The starting design is a nanobody that sits on its target, a DUF2283 domain-containing protein from a Candidatus Pacearchaeota archaeon, through CDR2 and CDR3. All structures and outcomes here are computer predictions, not measurements.

Target: MTDTIYEIYYDKEADFLEVFFGEPTPCYAEEPEEGVFIRKDENTNEVKSVGILSFGKRAYLLKKLLQNLNKTLPNEIDISD

Starting nanobody: EVQLVESGGGLVQAGGFLRLSCELRGSTISSYAMAWFRQAPGKEREFVAGMSRGPTYMEFVKGRFTISRDNAKSTVYLQMSSLKPEDTAIYFCARGRSRFALQHYSVSAYWGRGTQVTVSS

Structure prediction before any mutation:
């Protein structure tokens, strides 16, 4: 099974990126390292989103996080308002 | 003009319950992320719970708090149970600029003035 449905949101003023996977469900939030947020479904622990604060300086973290979570994105992402 | 009005705070003993309300005036809530943050003296404002595409809770509430909303009343609620002295803080309601996540105080938002919650031992 693939997690091919996703949305991407970027808050330019806060330099915050969040990538969402699948349909929304109730979640608990974790901050495994400073400025990195993971939301997991409260019943299944499925990752429902990842968020990165100060994304402009740390864009490399997105690919690394997605690989570690076995999530994929298109080869190119347009992060415009 | 958008205005957020929090209420329901107060003094309660440990183990007690409170229900906070946040009424959004000048707008509906259905298209926006709503969140509760809290700030204790000498600390940064921290995320507690949010309602965007669905509810999200910080781990330190561990099933003790429940966020909900009533679109007809343009009101979001925070039901707090099993309260502890460390929950003592000013609780702020926030509305994001879109339906997407509002999980950090630096993300763009409109803020209420806050409501004090004090939990005594």
């Amino acid at each position: 099974m693939t997690d091919t449905i996703y949305e991407i949101y970027y808050d330019k003023e806060a330099d915050f990126l969040e990538v969402f996977f699948g349909e929304p469900t109730p979640c608990y939030a974790e901050e495994p390292e400073e400025g990195v947020f993971i939301r997991k479904d409260e019943n299944t622990n499925e990752v429902k989103s990842v968020g990165i604060l100060s994304f402009g300086k740390r864009a490399y973290l997105l690919k690394k996080l997605l690989q570690n979570l076995n999530k994929t994105l298109p080869n190119e992402i347009d992060i415009s308002d | 003009e958008v205005q957020l009005v929090e209420s329901g705070g107060g003094l309660v003993q440990a183990g007690g319950f409170l229900r906070l309300s946040c009424e959004l005036r000048g707008s509906t809530i259905s298209s926006y992320a709503m969140a509760w943050f809290r700030q204790a003296p000498g600390k940064e404002r921290e995320f507690v719970a949010g309602m965007s595409r669905g509810p999200t809770y910080m781990e330190f509430v561990k099933g003790r708090f429940t966020i909900s909303r009533d679109n007809a009343k343009s009101t979001v609620y925070l039901q707090m149970s099993s309260l502890k002295p460390e929950d003592t803080a000013i609780y702020f309601c926030a509305r994001g600029r879109s339906r997407f996540a509002l999980q950090h105080y630096s993300v763009s938002a409109y803020w209420g003035r806050g409501t004090q919650v004090t939990v005594s031992s």

Numbering is sequential along each chain, not by an antibody scheme. In CDR2, P55 and Y57 form backbone hydrogen bonds with the target's strand at C27 and A29, while R53 pairs with target E7. CDR3 lays F100, H104 and V107 against target Y9, F20, F37, L53 and F16, and its arginines meet acidic residues.

Each step mutates the template, the best design so far, and is compared with it. Mutated residues are always the binder's.

## Step 1: position 58

What does M58->V do in CDR2?

Prediction: The variant is a better predicted binder and becomes the template. Methionine rests against target A29, whereas the shorter valine only grazes Y28 and A29. These contacts do not explain the gain.

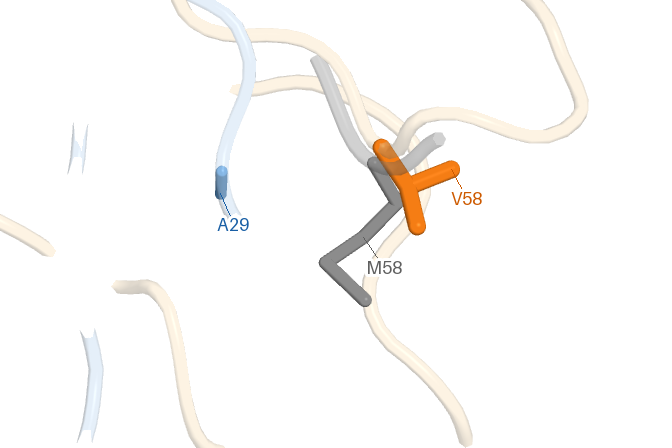
M58->V beside target A29, with the old side chain gray, the new one orange and target residues blue. Each close-up shows one of several predicted models, with close polar atoms joined by dashes; the description keeps to bonds found in a majority of the models.

## Step 2: positions 56 and 101

How do T56->F in CDR2 and A101->L in CDR3 fare together?

Prediction: They bring a large predicted loss, with no reliable binding pose. T56 lies against target A29 and hydrogen-bonds to R39, while A101 skims E18 and F20. Phenylalanine lacks the hydroxyl and both replacements are bulkier, so either could be responsible.

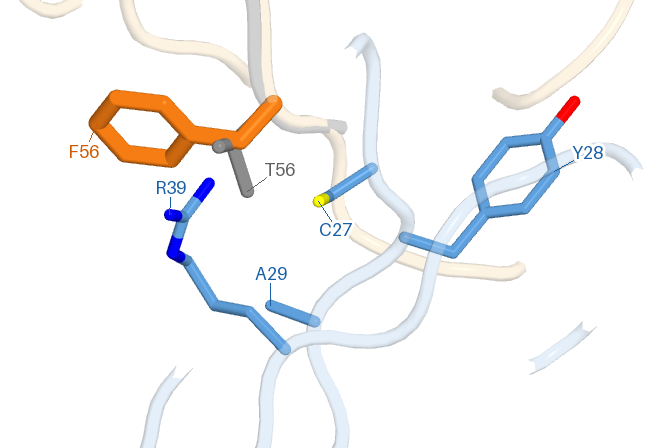
T56->F overlaid on the template's pose, near target A29 and R39.

## Step 3: position 57

What follows from Y57->H in CDR2?

Prediction: The variant scores far below the template and cannot be placed with confidence. Y57 bonds to the backbone of target C27 and A29 and leans on Y28. Histidine's smaller, more polar ring may support that arrangement poorly.

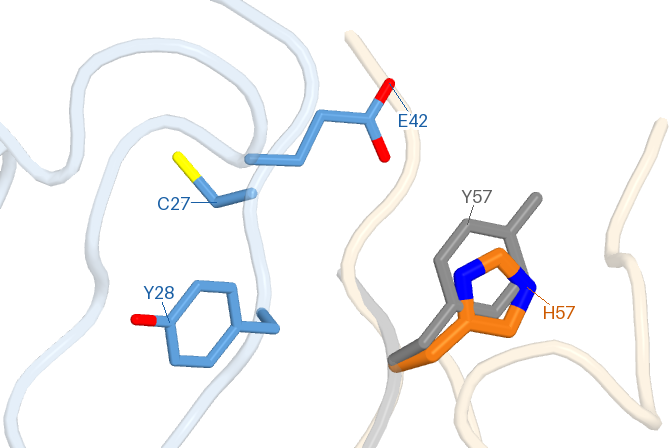
Y57->H near target C27, Y28 and E42.

## Step 4: positions 55 and 57

What happens with P55->L and Y57->L in CDR2?

Prediction: Binding is predicted to be much weaker, and no dependable pose emerges. P55 sits against target P26 and, like Y57, bonds to C27's backbone. Losing proline's rigidity or tyrosine's ring could unsettle this pairing.

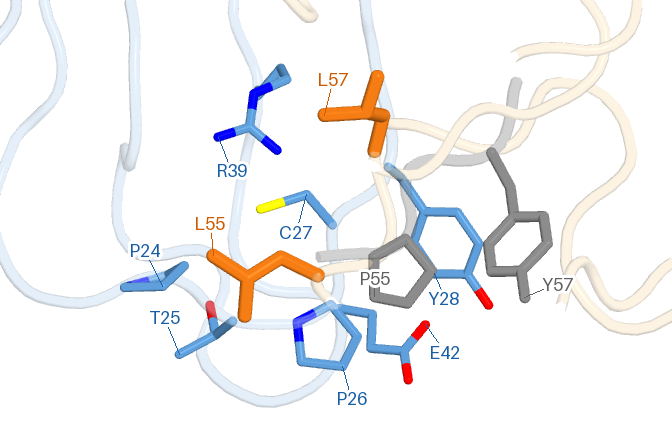
P55->L and Y57->L overlaid on the template's pose, near target P26, C27 and Y28.

## Step 5: position 56

How does T56->D in CDR2 compare?

Prediction: It is a much poorer predicted binder, with an uncertain pose. Aspartate could in principle pair with target R39, but it lacks the methyl group and hydroxyl that threonine offers A29 and R39. Since phenylalanine also accompanies a loss, a small, branched, neutral side chain may fit best.

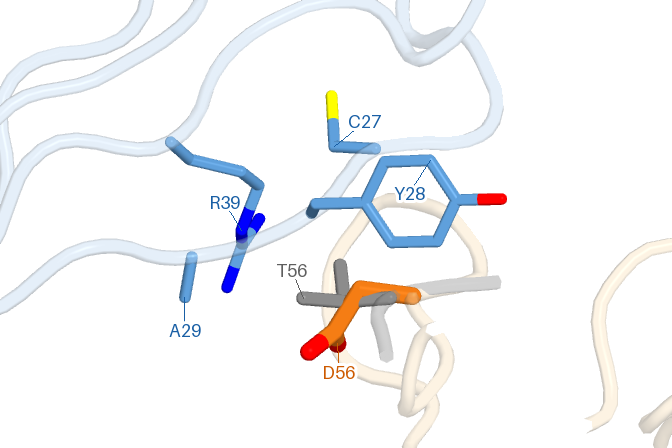
T56->D near target A29 and R39.

## Step 6: positions 57 and 99 to 101

What comes of Y57->P in CDR2 with R99->E, F100->Y and A101->T in CDR3?

Prediction: The set comes out far behind in the prediction, without a trustworthy pose. Proline has no backbone NH to offer the target strand, and glutamate replaces R99's salt bridge partner for target E7 with a like charge. Neither is isolated, nor are the changes near target F20 at 100 and 101.

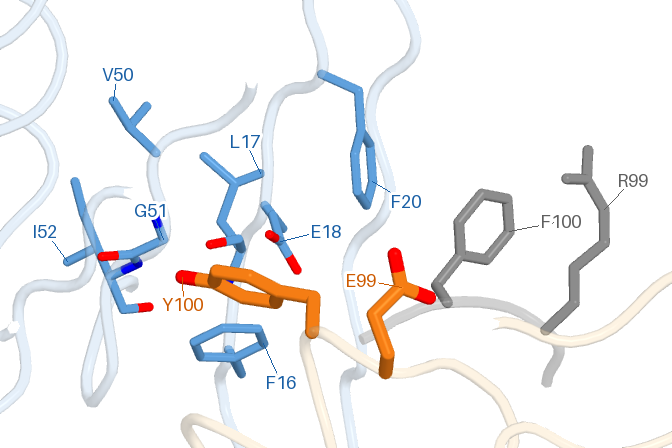
F100->Y and R99->E overlaid on the template's pose, with target F16, E18 and F20.

## Step 7: positions 97, 100, 103 and 107

What do R97->K, F100->Y, Q103->L and V107->M do in CDR3?

Prediction: Together they give a predicted gain, and all four enter the template. K97 forms salt bridges with target D11 and E13, where arginine in this template bridges only D11. Y100 keeps the ring contacts with E7, Y9 and F20 and adds a hydrogen bond to E7. L103 gives up a hydrogen bond to E18 but stays against F37 and R39, plausibly suiting the aromatic ring. M107 keeps F16 and loses A14.

Elsewhere, binder E59 gains a backbone bond to target A29, while R53 loses its bond to G22 and R99 its bridge to E7. No single mutation can take the credit.

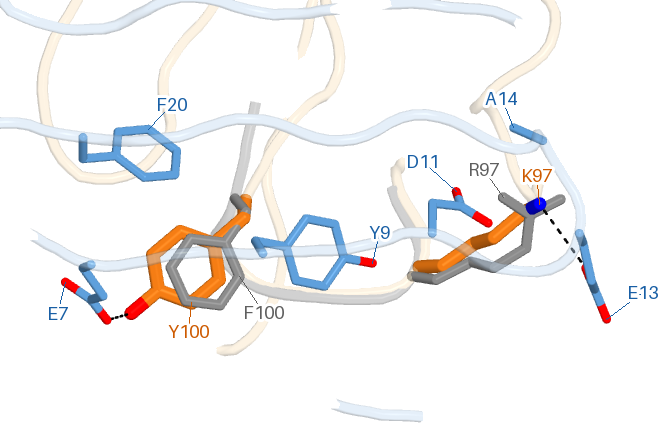
F100->Y and R97->K with target E7, Y9, D11, E13 and F20.

## Step 8: positions 55, 57, 58 and 103

How do P55->T, Y57->M and V58->G in CDR2 fare with L103->P in CDR3?

Prediction: The result is a large predicted loss and no settled pose. Three mutations alter the stretch running along target P26 to A29, and the fourth removes the leucine against F37 and R39. Their effects cannot be separated.

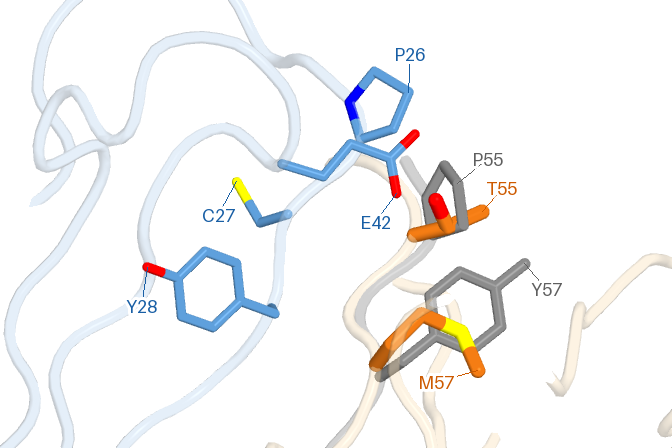
Y57->M and P55->T near target P26, C27 and Y28.

## Step 9: positions 53, 59, 100 and 106

What follows from R53->M and E59->G in CDR2 with Y100->E and S106->A in CDR3?

Prediction: This variant scores far below the template, and its placement is unreliable. Glycine removes a like charge near target E30, and S106 has little contact to lose. However, R53's bridge to target E7 is no longer possible, and an acid replaces the ring against E7, Y9 and F20. That last change is a plausible but unproven cause.

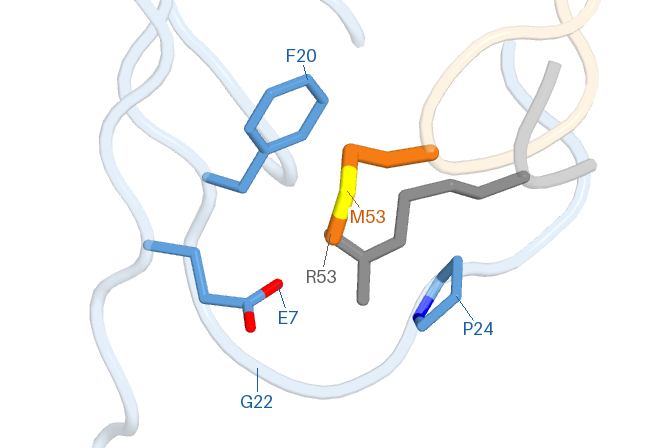
R53->M near target E7, F20 and P24.

## Step 10: position 57

What does Y57->M do by itself?

Prediction: It is predicted to bind much more weakly. The backbone bonds to target C27 and A29 survive, but contact with Y28 disappears. The loss comes despite new contacts from binder R53, R99 and M107, suggesting that the tyrosine side chain itself matters.

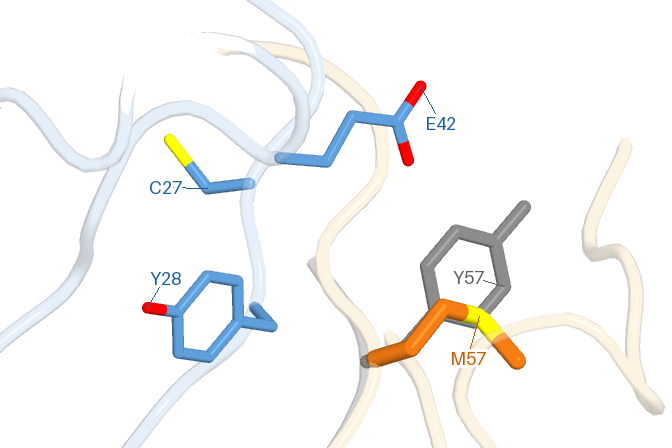
Y57->M near target C27, Y28 and E42.

## Step 11: position 57

And what about Y57->K?

Prediction: Lysine comes out far behind in the prediction, with no convincing pose. A flexible, charged chain probably cannot stand in for tyrosine's broad ring beside target Y28.

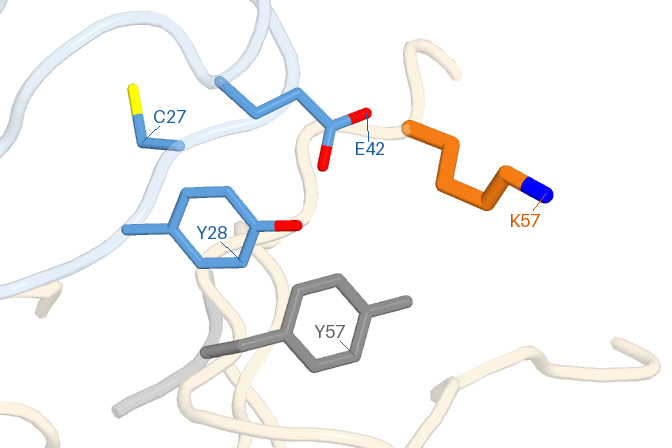
Y57->K overlaid on the template's pose, near target C27, Y28 and E42.

## Step 12: positions 53 and 98

How do R53->K in CDR2 and S98->G in CDR3 compare?

Prediction: The pair makes a much poorer predicted binder. Lysine keeps arginine's contacts with target E7 and P24, but glycine loses serine's hydrogen bond and packing with Y9. The bonds from binder E59 to A29 and K97 to D11 also go. This points toward S98->G without isolating it.

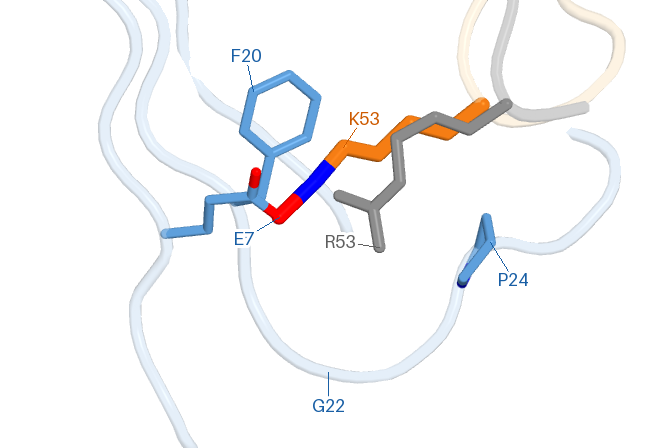
R53->K near target E7, F20 and P24.

## Step 13: positions 100 and 103

What happens with Y100->N and L103->P in CDR3?

Prediction: Predicted binding is much weaker. Asparagine still touches target F20 and gains a backbone bond with R39, but leaves E7 and Y9. Proline loses F37 and R39, and binder H104 slips off L53. New CDR2 contacts apparently cannot offset the reduced hydrophobic cover.

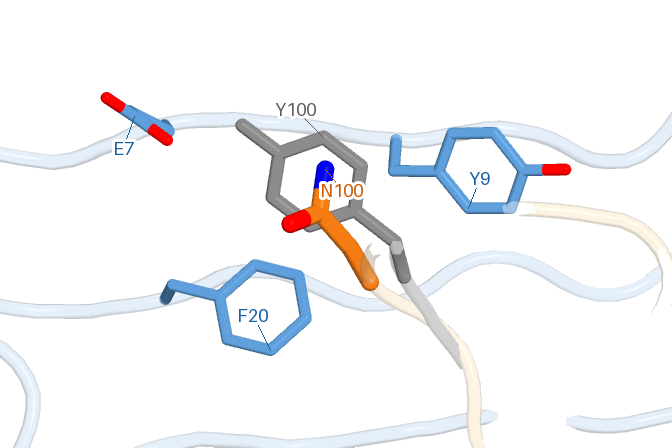
Y100->N near target E7, Y9 and F20.

## Step 14: position 104

What does H104->R do in CDR3?

Prediction: It causes a large predicted loss. Histidine nestles against target F37 and L53, whereas arginine leaves them for a salt bridge with E31. Binder E59, K97 and L103 also lose contacts. A compact ring on this hydrophobic patch seems worth more than the new charge pair.

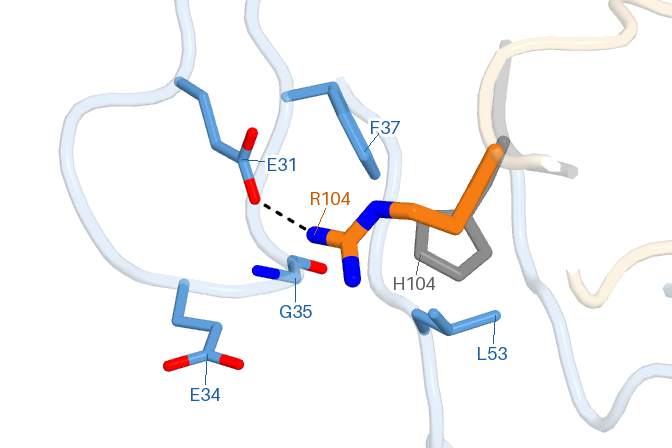
H104->R with target E31, F37 and L53.

## Step 15: positions 55 and 100

How do P55->Y in CDR2 and Y100->Q in CDR3 fare?

Prediction: They score far below the template and yield no dependable pose. One removes the proline against target P26, the other the ring against Y9 and F20. Either might account for the result.

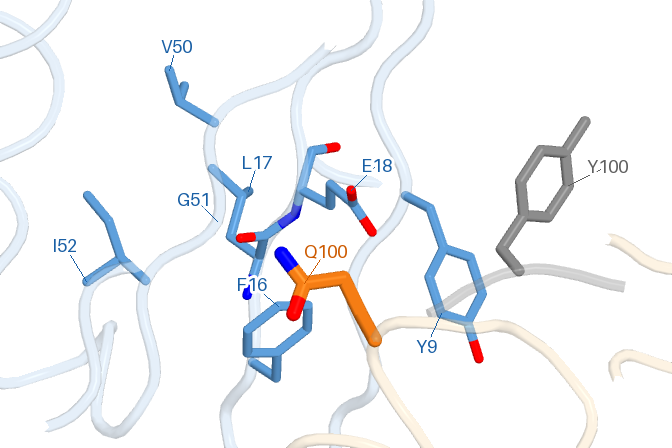
Y100->Q overlaid on the template's pose, with target Y9, F16 and E18.

## Step 16: positions 54 and 58

What comes of G54->S and V58->M in CDR2?

Prediction: The variant is predicted to bind more tightly and becomes the template. Glycine has no lasting target contact, while serine touches P24 and T25 and hydrogen-bonds to T25's backbone. The restored methionine again meets A29. Since valine is favored in step 1, serine is the likelier contributor, though it is never tested alone.

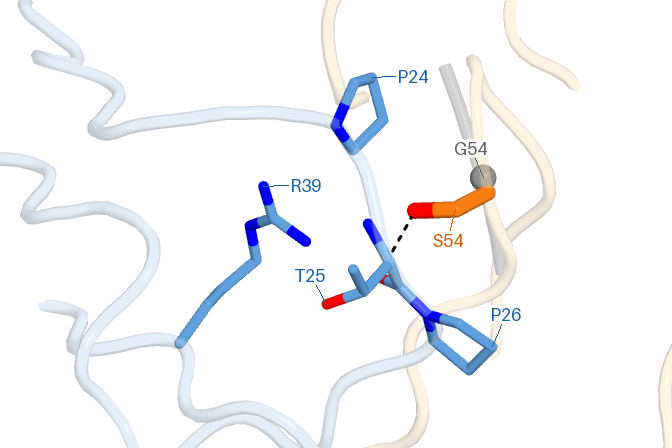
G54->S beside target P24, T25 and P26.

## Step 17: position 53

What follows from R53->D in CDR2?

Prediction: Predicted binding is essentially unchanged, and the template keeps arginine. Aspartate loses the salt bridge to target E7 but still touches P24, and binder S54 gains contact with P26. The bridge appears dispensable in this setting.

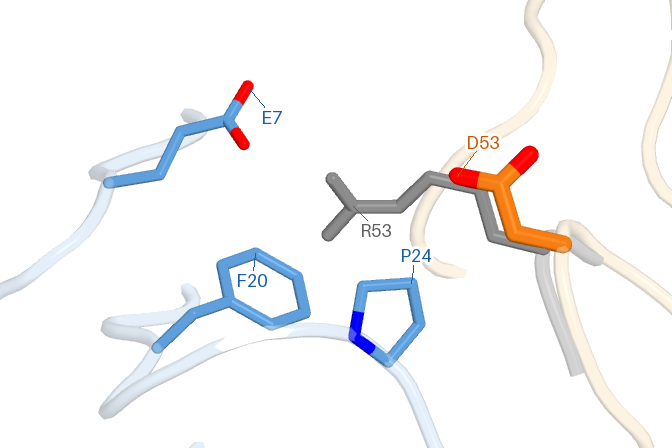
R53->D near target E7, F20 and P24.

## The resulting design

The best design is that of step 16, carrying G54->S, R97->K, F100->Y, Q103->L and V107->M. It is a far better predicted binder than the start, with moderate confidence in its interface.

Final nanobody: EVQLVESGGGLVQAGGFLRLSCELRGSTISSYAMAWFRQAPGKEREFVAGMSRSPTYMEFVKGRFTISRDNAKSTVYLQMSSLKPEDTAIYFCARGKSRYALLHYSMSAYWGRGTQVTVSS

In this model, binder R99 again bridges to target E7, and framework K62 touches Y28. The contacts of Y57 with Y28 and H104 with F37 are no longer evident, nor is Y100's hydrogen bond, so explanations resting on them remain tentative.

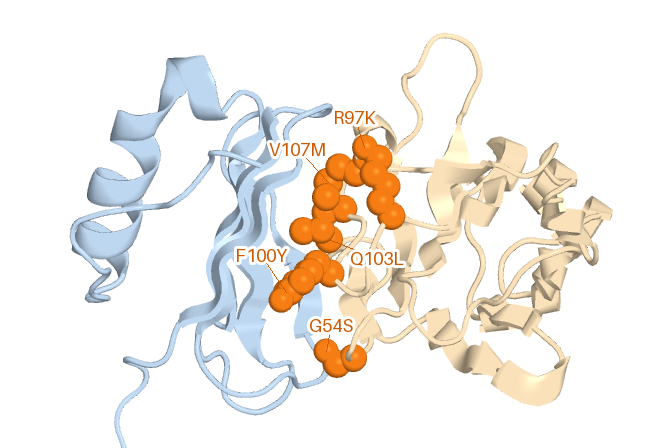
The final complex, with the target pale blue, the binder pale orange and side chains that differ from the start as orange spheres.

## What this target wants

The predictions favor a CDR2 that pairs backbone to backbone with target C27 and A29. Tyrosine at binder position 57 and threonine at 56 have the clearest support, since single replacements bring large predicted losses. P55 and a small hydrogen-bonding serine at 54 also look useful, on evidence from combined mutations. Positions 53 and 58 allow some variation.

In CDR3, they favor an aromatic ring at 100 against target Y9 and F20, histidine at 104 against L53, and hydrophobic side chains at 103 and 107 against F37 and F16. The best design also keeps S98 and sets positive residues at 97 and 99 opposite target D11, E13 and E7.

The predictions argue against replacing Y57 or T56, putting a nonaromatic polar residue at 100 or proline at 103, and trading hydrophobic contact at 104 for a salt bridge.